Sequence changes in a minibinder against a Pseudoxanthomonas japonensis transcriptional regulator

Target, a transcriptional regulator from Pseudoxanthomonas japonensis (possibly one domain of it): MGNEREKFSQRLANAMQQAGYDVRPKVLFNLFNSHYRGRSVTFQTTSRWLAGKAIPAQDKLQVIASVLGVEPHALRYGSSARSRVAETQAVWPAGVGSRDRHVIDAFLRLPQRKREVVGELVKLLSSEA

Starting minibinder: SPYLSREALEAVARIALRRLLEGKAPGWEDEKNGLIAHIYPDPVLAALGIYEVEIYRLGSDSPEPVATIYVRKDQ

Modelled complex:
């Protein structure tokens, strides 16, 4: 059971990132409470969801999934094998390891402003070499 | 106090990073120091080996961190 709470927190963090939100407990706190019709949860509650210390009850899970644009079952129990198949079917140049592939994929998912920031950092680091 | 010194906060942040790289939750409760660390897995920064860690007092309902620490993945 404890390993499942850790896995949930990672799926929650990934879902937030994919929906374009910063993976921060304050962001989750504001998002959840602005959409949940029951009693608001505390900041500590959302912090614990991201710390792998708790999994929300069904009604809260459905709100989180709806806000983040994911299926509640996938958020709670994990995505289908389809996601892994799509990842493994990507064609990469020789010499690009899995770490580098994650870097490039993450970069391409960034909003344009964040991509510009990364570009400036790369220019800086490259000029020092 | 050693729990709030820059060195102590950086040590907590590095533990949070190690835990994230081990596939553990992005939040970590450090009961010994009364702190909780939330590591921000920004995909661009992570690709550069840089991780943002927000540190809160454990059990606080305040949404404001007491510190924000940037750590580099060890080389």
């Amino acid at each position: 059971m404890g390993n499942e709470r850790e896995k949930f927190s990672q799926r929650l963090a990934n879902a937030m990132q994919q929906a374009g939100y910063d993976v921060r407990p304050k962001v989750l706190f504001n998002l959840f409470n602005s959409h949940y019709r029951g009693r608001s949860v505390t900041f500590q509650t959302t912090s614990r969801w991201l710390a792998g210390k708790a999994i929300p009850a069904q009604d809260k899970l459905q709100v989180i999934a709806s806000v983040l644009g994911v299926e509640p079952h996938a958020l709670r129990y994990g995505s289908s094998a389809r996601s892994r198949v799509a990842e493994t079917q990507a064609v990469w140049p020789a010499g690009v390891g899995s770490r580098d592939r994650h870097v490039i994929d993450a970069f391409l998912r960034l909003p344009q402003r964040k991509r510009e920031v990364v570009g400036e950092l790369v220019k800086l680091l490259s000029s020092e070499a | 106090s050693p729990y709030l010194s820059r060195e102590a906060l950086e040590a907590v942040a590095r533990i949070a990073l190690r835990r994230l790289l081990e596939g553990k939750a992005p939040g970590w409760e450090d009961e010994k120091n009364g702190l909780i660390a939330h590591i921000y897995p920004d995909p661009v920064l992570a690709a550069l080996g840089i991780y943002e860690v927000e540190i809160y007092r454990l059990g606080s309902d305040s949404p404001e961190p007491v510190a924000t620490i940037y750590v580099r993945k060890d080389q």

All structures described here, and all gains, losses and neutral effects, are computed rather than measured.

1. Engineered into the starting design, the first parent, P26T+E54P is predicted to loosen binding. In the parent, binder loop residue P26 packs against target A13 and L50, and E54, on the third strand, forms a salt bridge with target R24. The variant cannot be placed reliably on the target. Threonine is more polar and flexible than proline, while proline at 54 removes a charge and suits a strand poorly, so either change could be responsible.

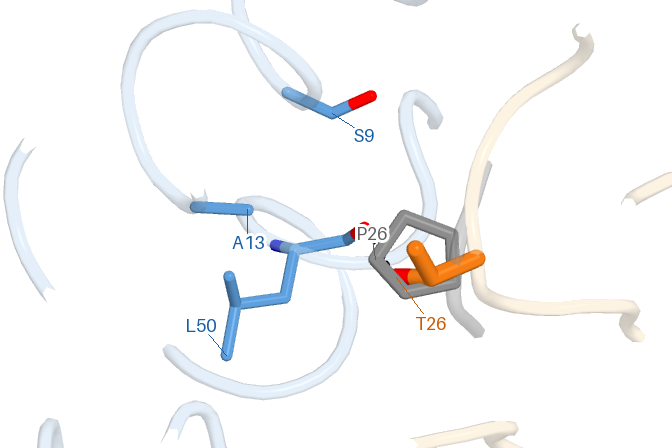
P26T is shown near target S9, A13 and L50, with the old side chain in gray, the new one in orange and target residues in blue. Dashes in these pictures mark polar contacts in a single prediction; the text counts only contacts that most of the models share.

2. For the A25N+E54K variant, the predicted affinity declines. The parent's loop residue A25 hydrogen-bonds through its backbone to target E6 and rests against target A51. No dependable complex emerges for the variant. Asparagine may be too large or polar for that spot, and lysine at 54 would face target R24 with a like charge, but the two effects are not separated.

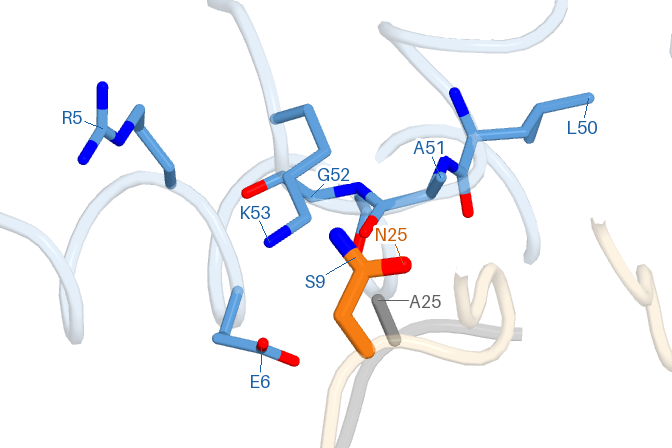
A25N, laid onto the parent's pose, is shown with target E6, S9, L50 and A51.

3. In silico, the I36L+H38L variant's predicted affinity falls below the parent's. Both positions lie on the binder's second strand. I36 only grazes target S47 and A51, whereas H38 packs against target P25, S47 and L50 and hydrogen-bonds to S47. The variant's binding mode is uncertain. Leucine offers neither a flat ring nor a polar group, making position 38 a plausible cause, though I36L may contribute.

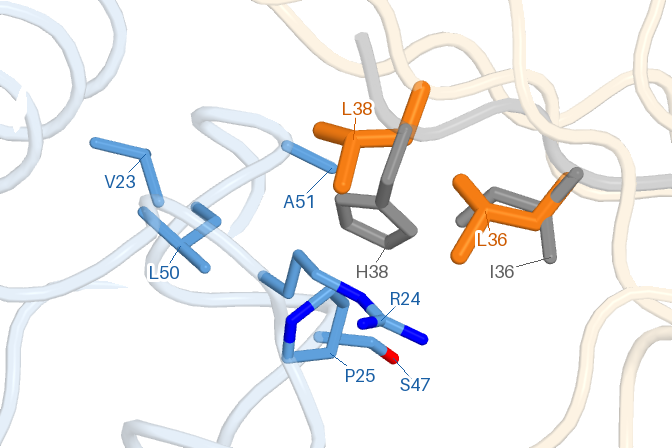
I36L and H38L are shown with target P25, S47, L50 and A51.

4. Introduced alone, E54Y is predicted to weaken binding. Tyrosine cannot reproduce the salt bridge between binder E54 and target R24, and the model finds no convincing placement for the variant. This trial isolates position 54 and, together with the proline and lysine variants, suggests that a negative charge is useful opposite this arginine.

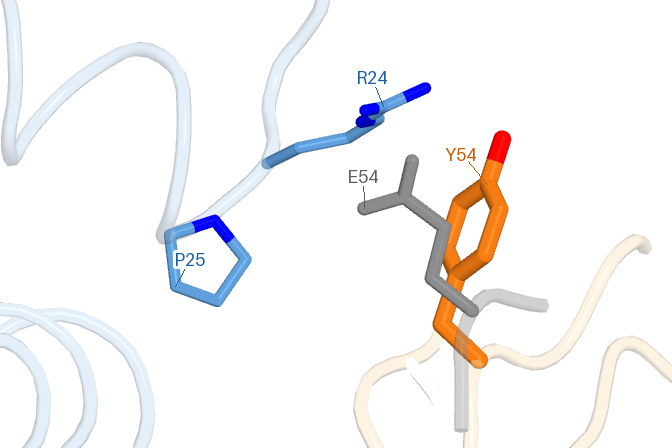
E54Y is shown with target R24 and P25.

5. For the A47M variant, the computed affinity holds about steady. Position 47 lies in the binder's second helix, and neither alanine nor methionine makes lasting contact with the target. The longer hydrophobic side chain appears to be tolerated without adding anything, and the starting design remains the parent.

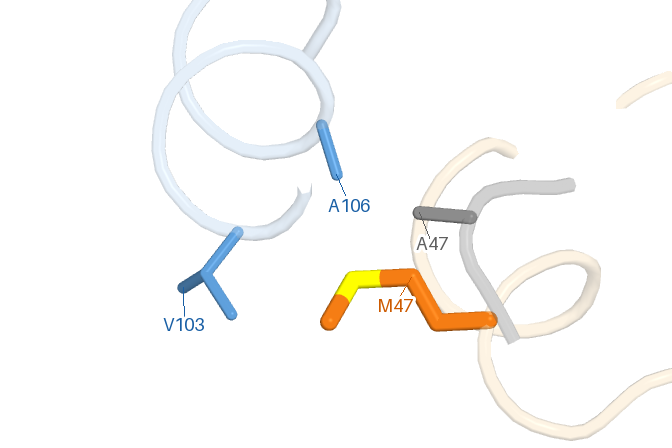
A47M is shown with target V103 and A106.

6. The G27T variant's modelled affinity declines relative to the parent. G27, on the binder's first strand, makes a backbone-to-backbone hydrogen bond with target L50. With threonine there, no reliable pose is obtained. Glycine lets a backbone approach very closely, and a branched side chain probably obstructs that approach or disfavors the conformation it requires.

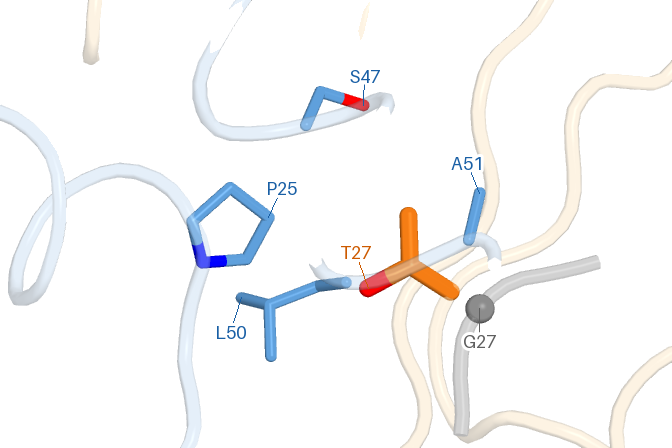
G27T is shown with target P25, S47, L50 and A51.

7. Engineered into the parent, W28F+G34K is predicted to tighten binding. Binder position 28, on the first strand, brushes target A51 as either tryptophan or phenylalanine. Position 34, on the second strand, has no persistent target contact before or after. The contacts therefore do not explain the gain, which cannot be assigned to either change. Both are carried forward in the new parent.

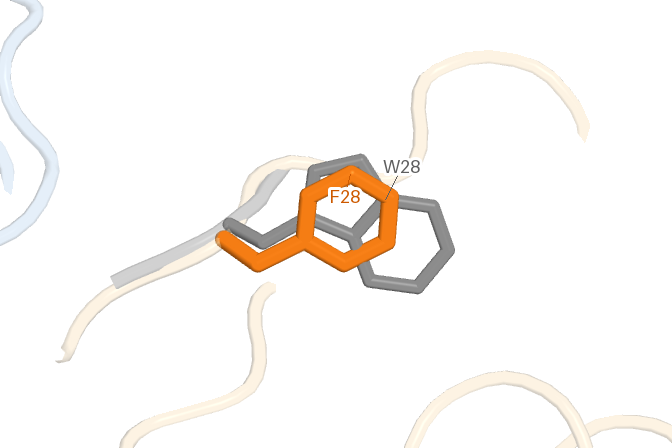
W28F is shown, with no target residue close enough to be drawn.

8. For the Y56E+E64H variant, the predicted affinity drops sharply. In the parent, Y56 on the third strand packs against target P25 and F43, and loop residue E64 forms a salt bridge with target K26. The variant has no well-defined position on the target. Replacing an aromatic ring with a carboxylate beside two nonpolar residues is a likely penalty, although the histidine's share is unknown.

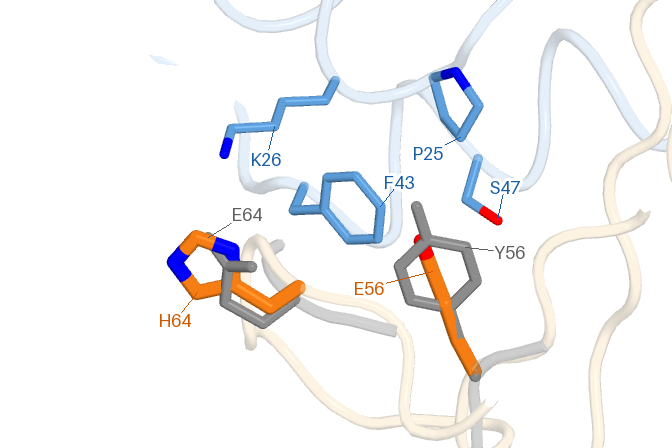
Y56E and E64H, laid onto the parent's pose, are shown with target P25, K26, F43 and S47.

9. In silico, the E29R+H38W variant's predicted affinity is far below the parent's. E29, on the binder's first strand, pairs with the charge of target R48 and lies against target K53. The variant's complex cannot be modelled with confidence. Arginine would bring a positive charge to this basic patch, and tryptophan may be too bulky for the space H38 fills among target P25, S47 and L50. Either could account for the loss.

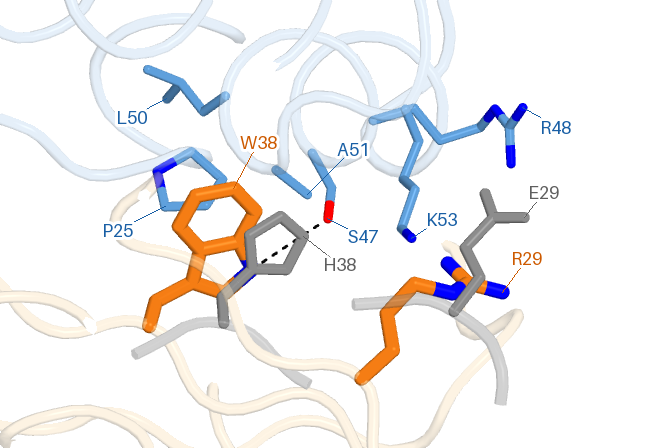
E29R and H38W are shown with target P25, S47, R48, L50 and K53.

10. Added to the parent, A25Y+S60D is predicted to loosen binding substantially. The parent's A25 sits against target A51, while its loop residue S60 only skims target F43 and Q44. No trustworthy pose results. Like asparagine in trial 2, tyrosine may crowd a site suited to a small side chain, but both were tested with a second change, here an added charge near target F43.

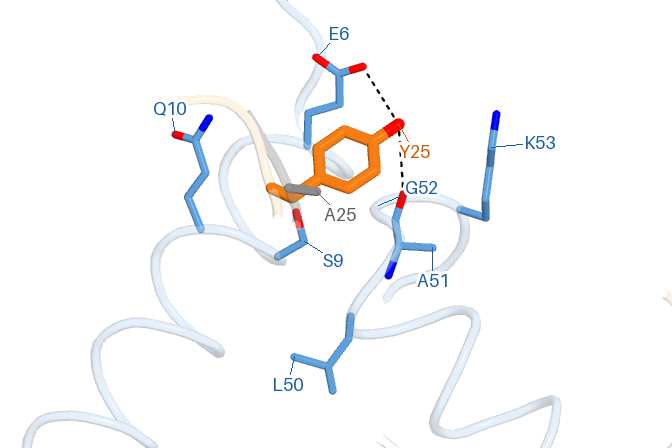
A25Y is shown with target E6, Q10, L50 and A51.

11. For the D42S variant, the predicted affinity improves. This binder loop position makes no steady contact with the target as aspartate or as serine. The gain belongs to this single change, but the contacts do not account for it; an effect on the loop's conformation or the binder's overall charge is possible. D42S is kept in the new parent.

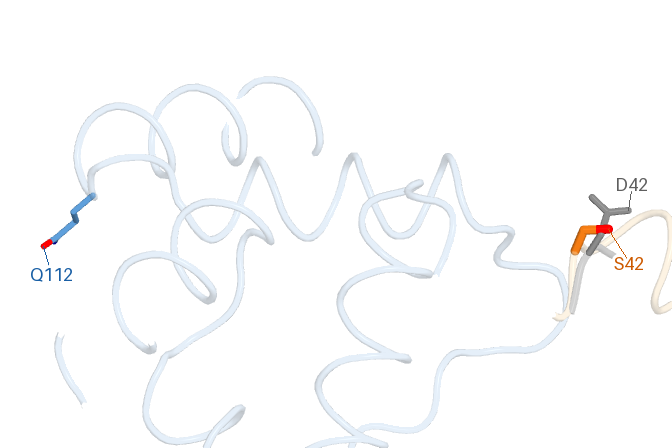
D42S is shown with target Q112.

12. The K24T+Y56F variant's computed affinity falls steeply relative to the parent. Binder loop residue K24 has only glancing contact with target E6 and Q10, whereas T24 packs on E6 and makes a backbone hydrogen bond to Q10. Nearby, binder P26 gains contact with target S9, but binder A25 loses its backbone hydrogen bond to E6. Binder F56 still packs against target P25 and F43, as tyrosine does. A shifted loop or the missing tyrosine hydroxyl may be responsible, and the new contacts evidently do not compensate.

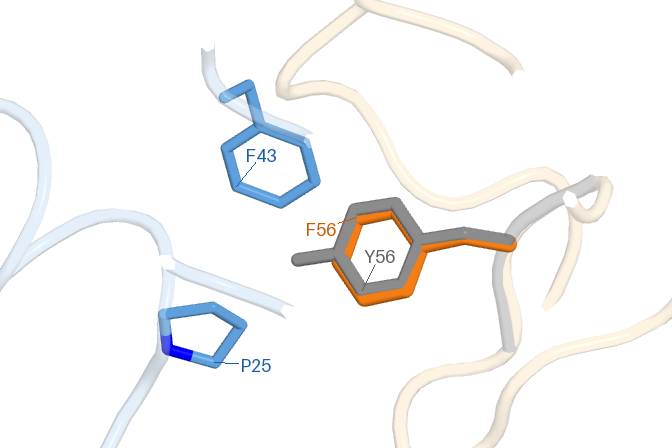
Y56F is shown with target P25 and F43, with the parent laid onto the variant's pose.

13. Engineered into the parent, E29D+I36F is predicted to weaken binding greatly. Binder D29 retains the salt bridge to target R48 and the contact with K53. Binder F36 packs against target P25, S47 and A51, much more fully than isoleucine does. However, binder P26 loses its packing on target A13 and L50, and binder H38 loses its hydrogen bond to S47. The larger ring may displace the binder, or the shorter acid may pull it out of position.

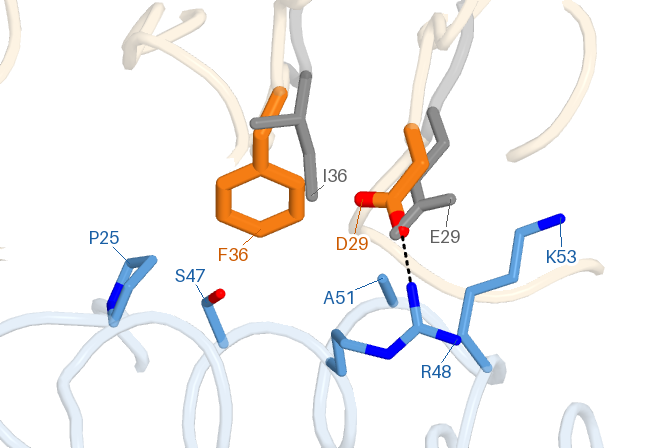
E29D and I36F are shown with target P25, S47, R48, A51 and K53.

14. For the F28L+I36M variant, the modelled affinity declines steeply. In the parent, binder F28 lightly touches target A51, and I36 lightly touches target S47 and A51. The variant's placement is unresolved, and such marginal contacts do not explain so large a loss. The aromatic ring and the β-branched isoleucine may instead support the strands that present binder G27, E29 and H38.

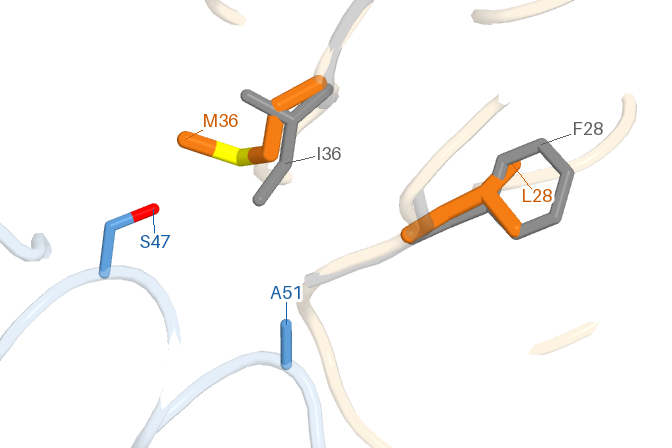
F28L and I36M, laid onto the parent's pose, are shown with target S47 and A51.

15. In silico, the R19I+S62Q variant's predicted affinity is much lower than the parent's. R19, in the binder's first helix, forms a salt bridge with target E6, while loop residue S62 makes only slight contact with target F43. The model does not settle on a complex. Isoleucine cannot pair with the glutamate, which is the more obvious explanation, but a cost from the longer glutamine is not excluded.

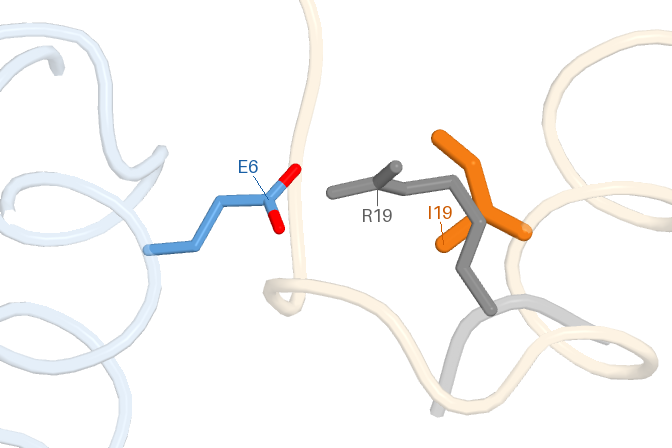
R19I is shown with target E6.

16. Built into the parent, E52L+D61E is predicted to loosen binding. E52, on the binder's third strand, forms a salt bridge with target R24, whereas leucine there makes no stable contact. Binder loop residue D61 packs on target T42 and hydrogen-bonds to the backbone of Q44. The longer E61 keeps both interactions and adds packing on Q44 and a hydrogen bond to the F43 backbone. Elsewhere, binder Y40 loses its hydrogen bond to target D22. The losses around D22 and R24 plausibly outweigh the additions, although neither change is tested alone.

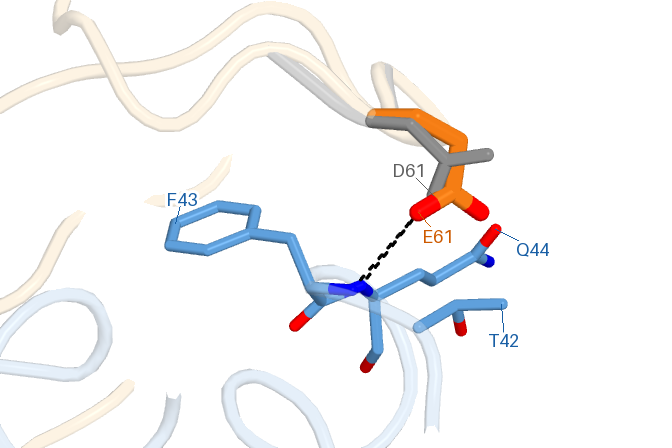
D61E is shown with target T42, F43 and Q44, with the parent laid onto the variant's pose.

17. For the E64D variant, the predicted affinity declines. Aspartate preserves the salt bridge from this binder loop to target K26, so the contacts do not explain the decrease. Keeping that charge pair is not enough to match the parent, and the shorter side chain may simply suit the loop less well.

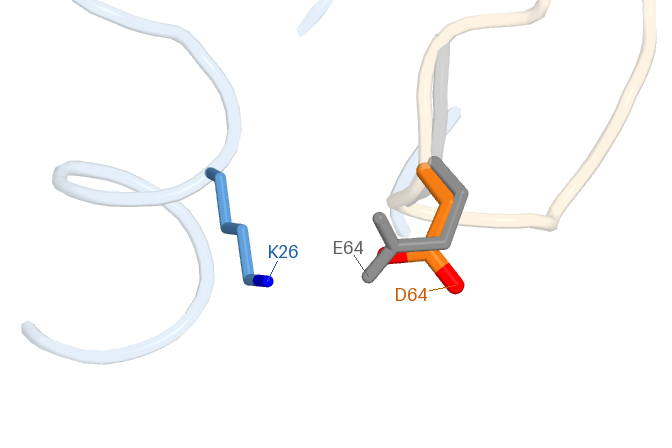
E64D is shown with target K26.

18. The E64K+D74E variant's computed affinity improves over the parent. Binder K64 gives up the salt bridge to target K26 and makes no sustained contact in its place. Position 74, near the binder's C-terminus, has no regular target contact as either acid. The contacts offer no reason for the gain, and neither change can be credited alone. Taken with trial 17, the result suggests that the bridge to K26 is dispensable. Both changes are kept.

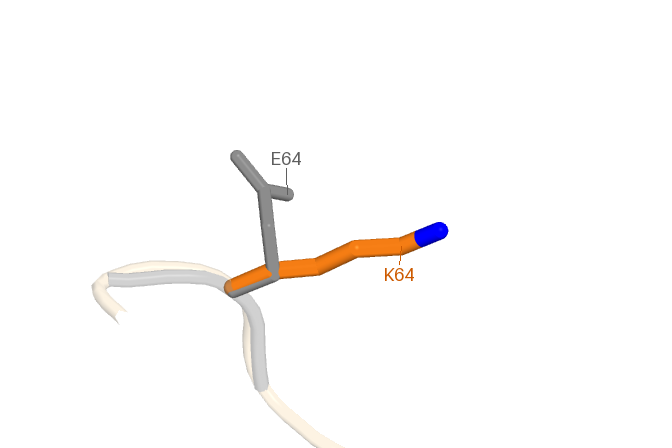
E64K is shown with the parent laid onto the variant's pose, with no target residue close enough to be drawn.

The best design overall carries W28F+G34K+D42S+E64K+D74E. It is predicted to bind far better than the starting design, and its interface is modelled with confidence.

Final minibinder: SPYLSREALEAVARIALRRLLEGKAPGFEDEKNKLIAHIYPSPVLAALGIYEVEIYRLGSDSPKPVATIYVRKEQ

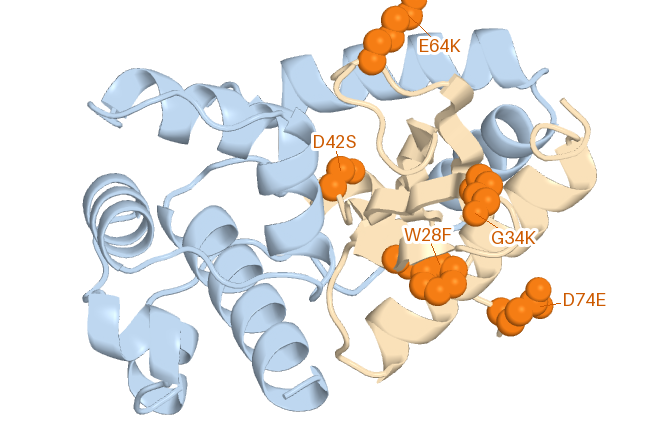
The final complex is shown with the target in pale blue, the binder in pale orange and the side chains that differ from the start as orange spheres.

The predictions favor a binder that stays close to the target surface around L50 and A51. This means glycine at binder position 27 for the backbone hydrogen bond to L50, proline at 26 against target A13 and L50, and a small residue at 25. The backbones of binder G23 and A25 hold target Q10 and E6. Rings cover the neighboring surface, with binder H38 on target P25, S47 and L50, Y56 on P25 and F43, Y40 along D22 to R24, and P63 on K26 and F43. Binder D61 rests on target T42.

The favored charges are arginine at binder position 19 opposite target E6, glutamate at 29 opposite R48, and glutamates at 52 and 54 opposite R24. An acid facing target K26 appears unnecessary. Single changes support G27 and E54 directly, while the other interface preferences rest on paired changes or on contacts alone.

The predictions argue against added bulk at binder positions 25, 27 and 38, against removing or reversing the favored charges, and against replacing I36 or Y56, even with similar residues. New contacts do not help in variants that also lose established ones. The predicted gains all come from positions that end up with little or no target contact, so the favored approach is to preserve the central interface and vary the residues around it.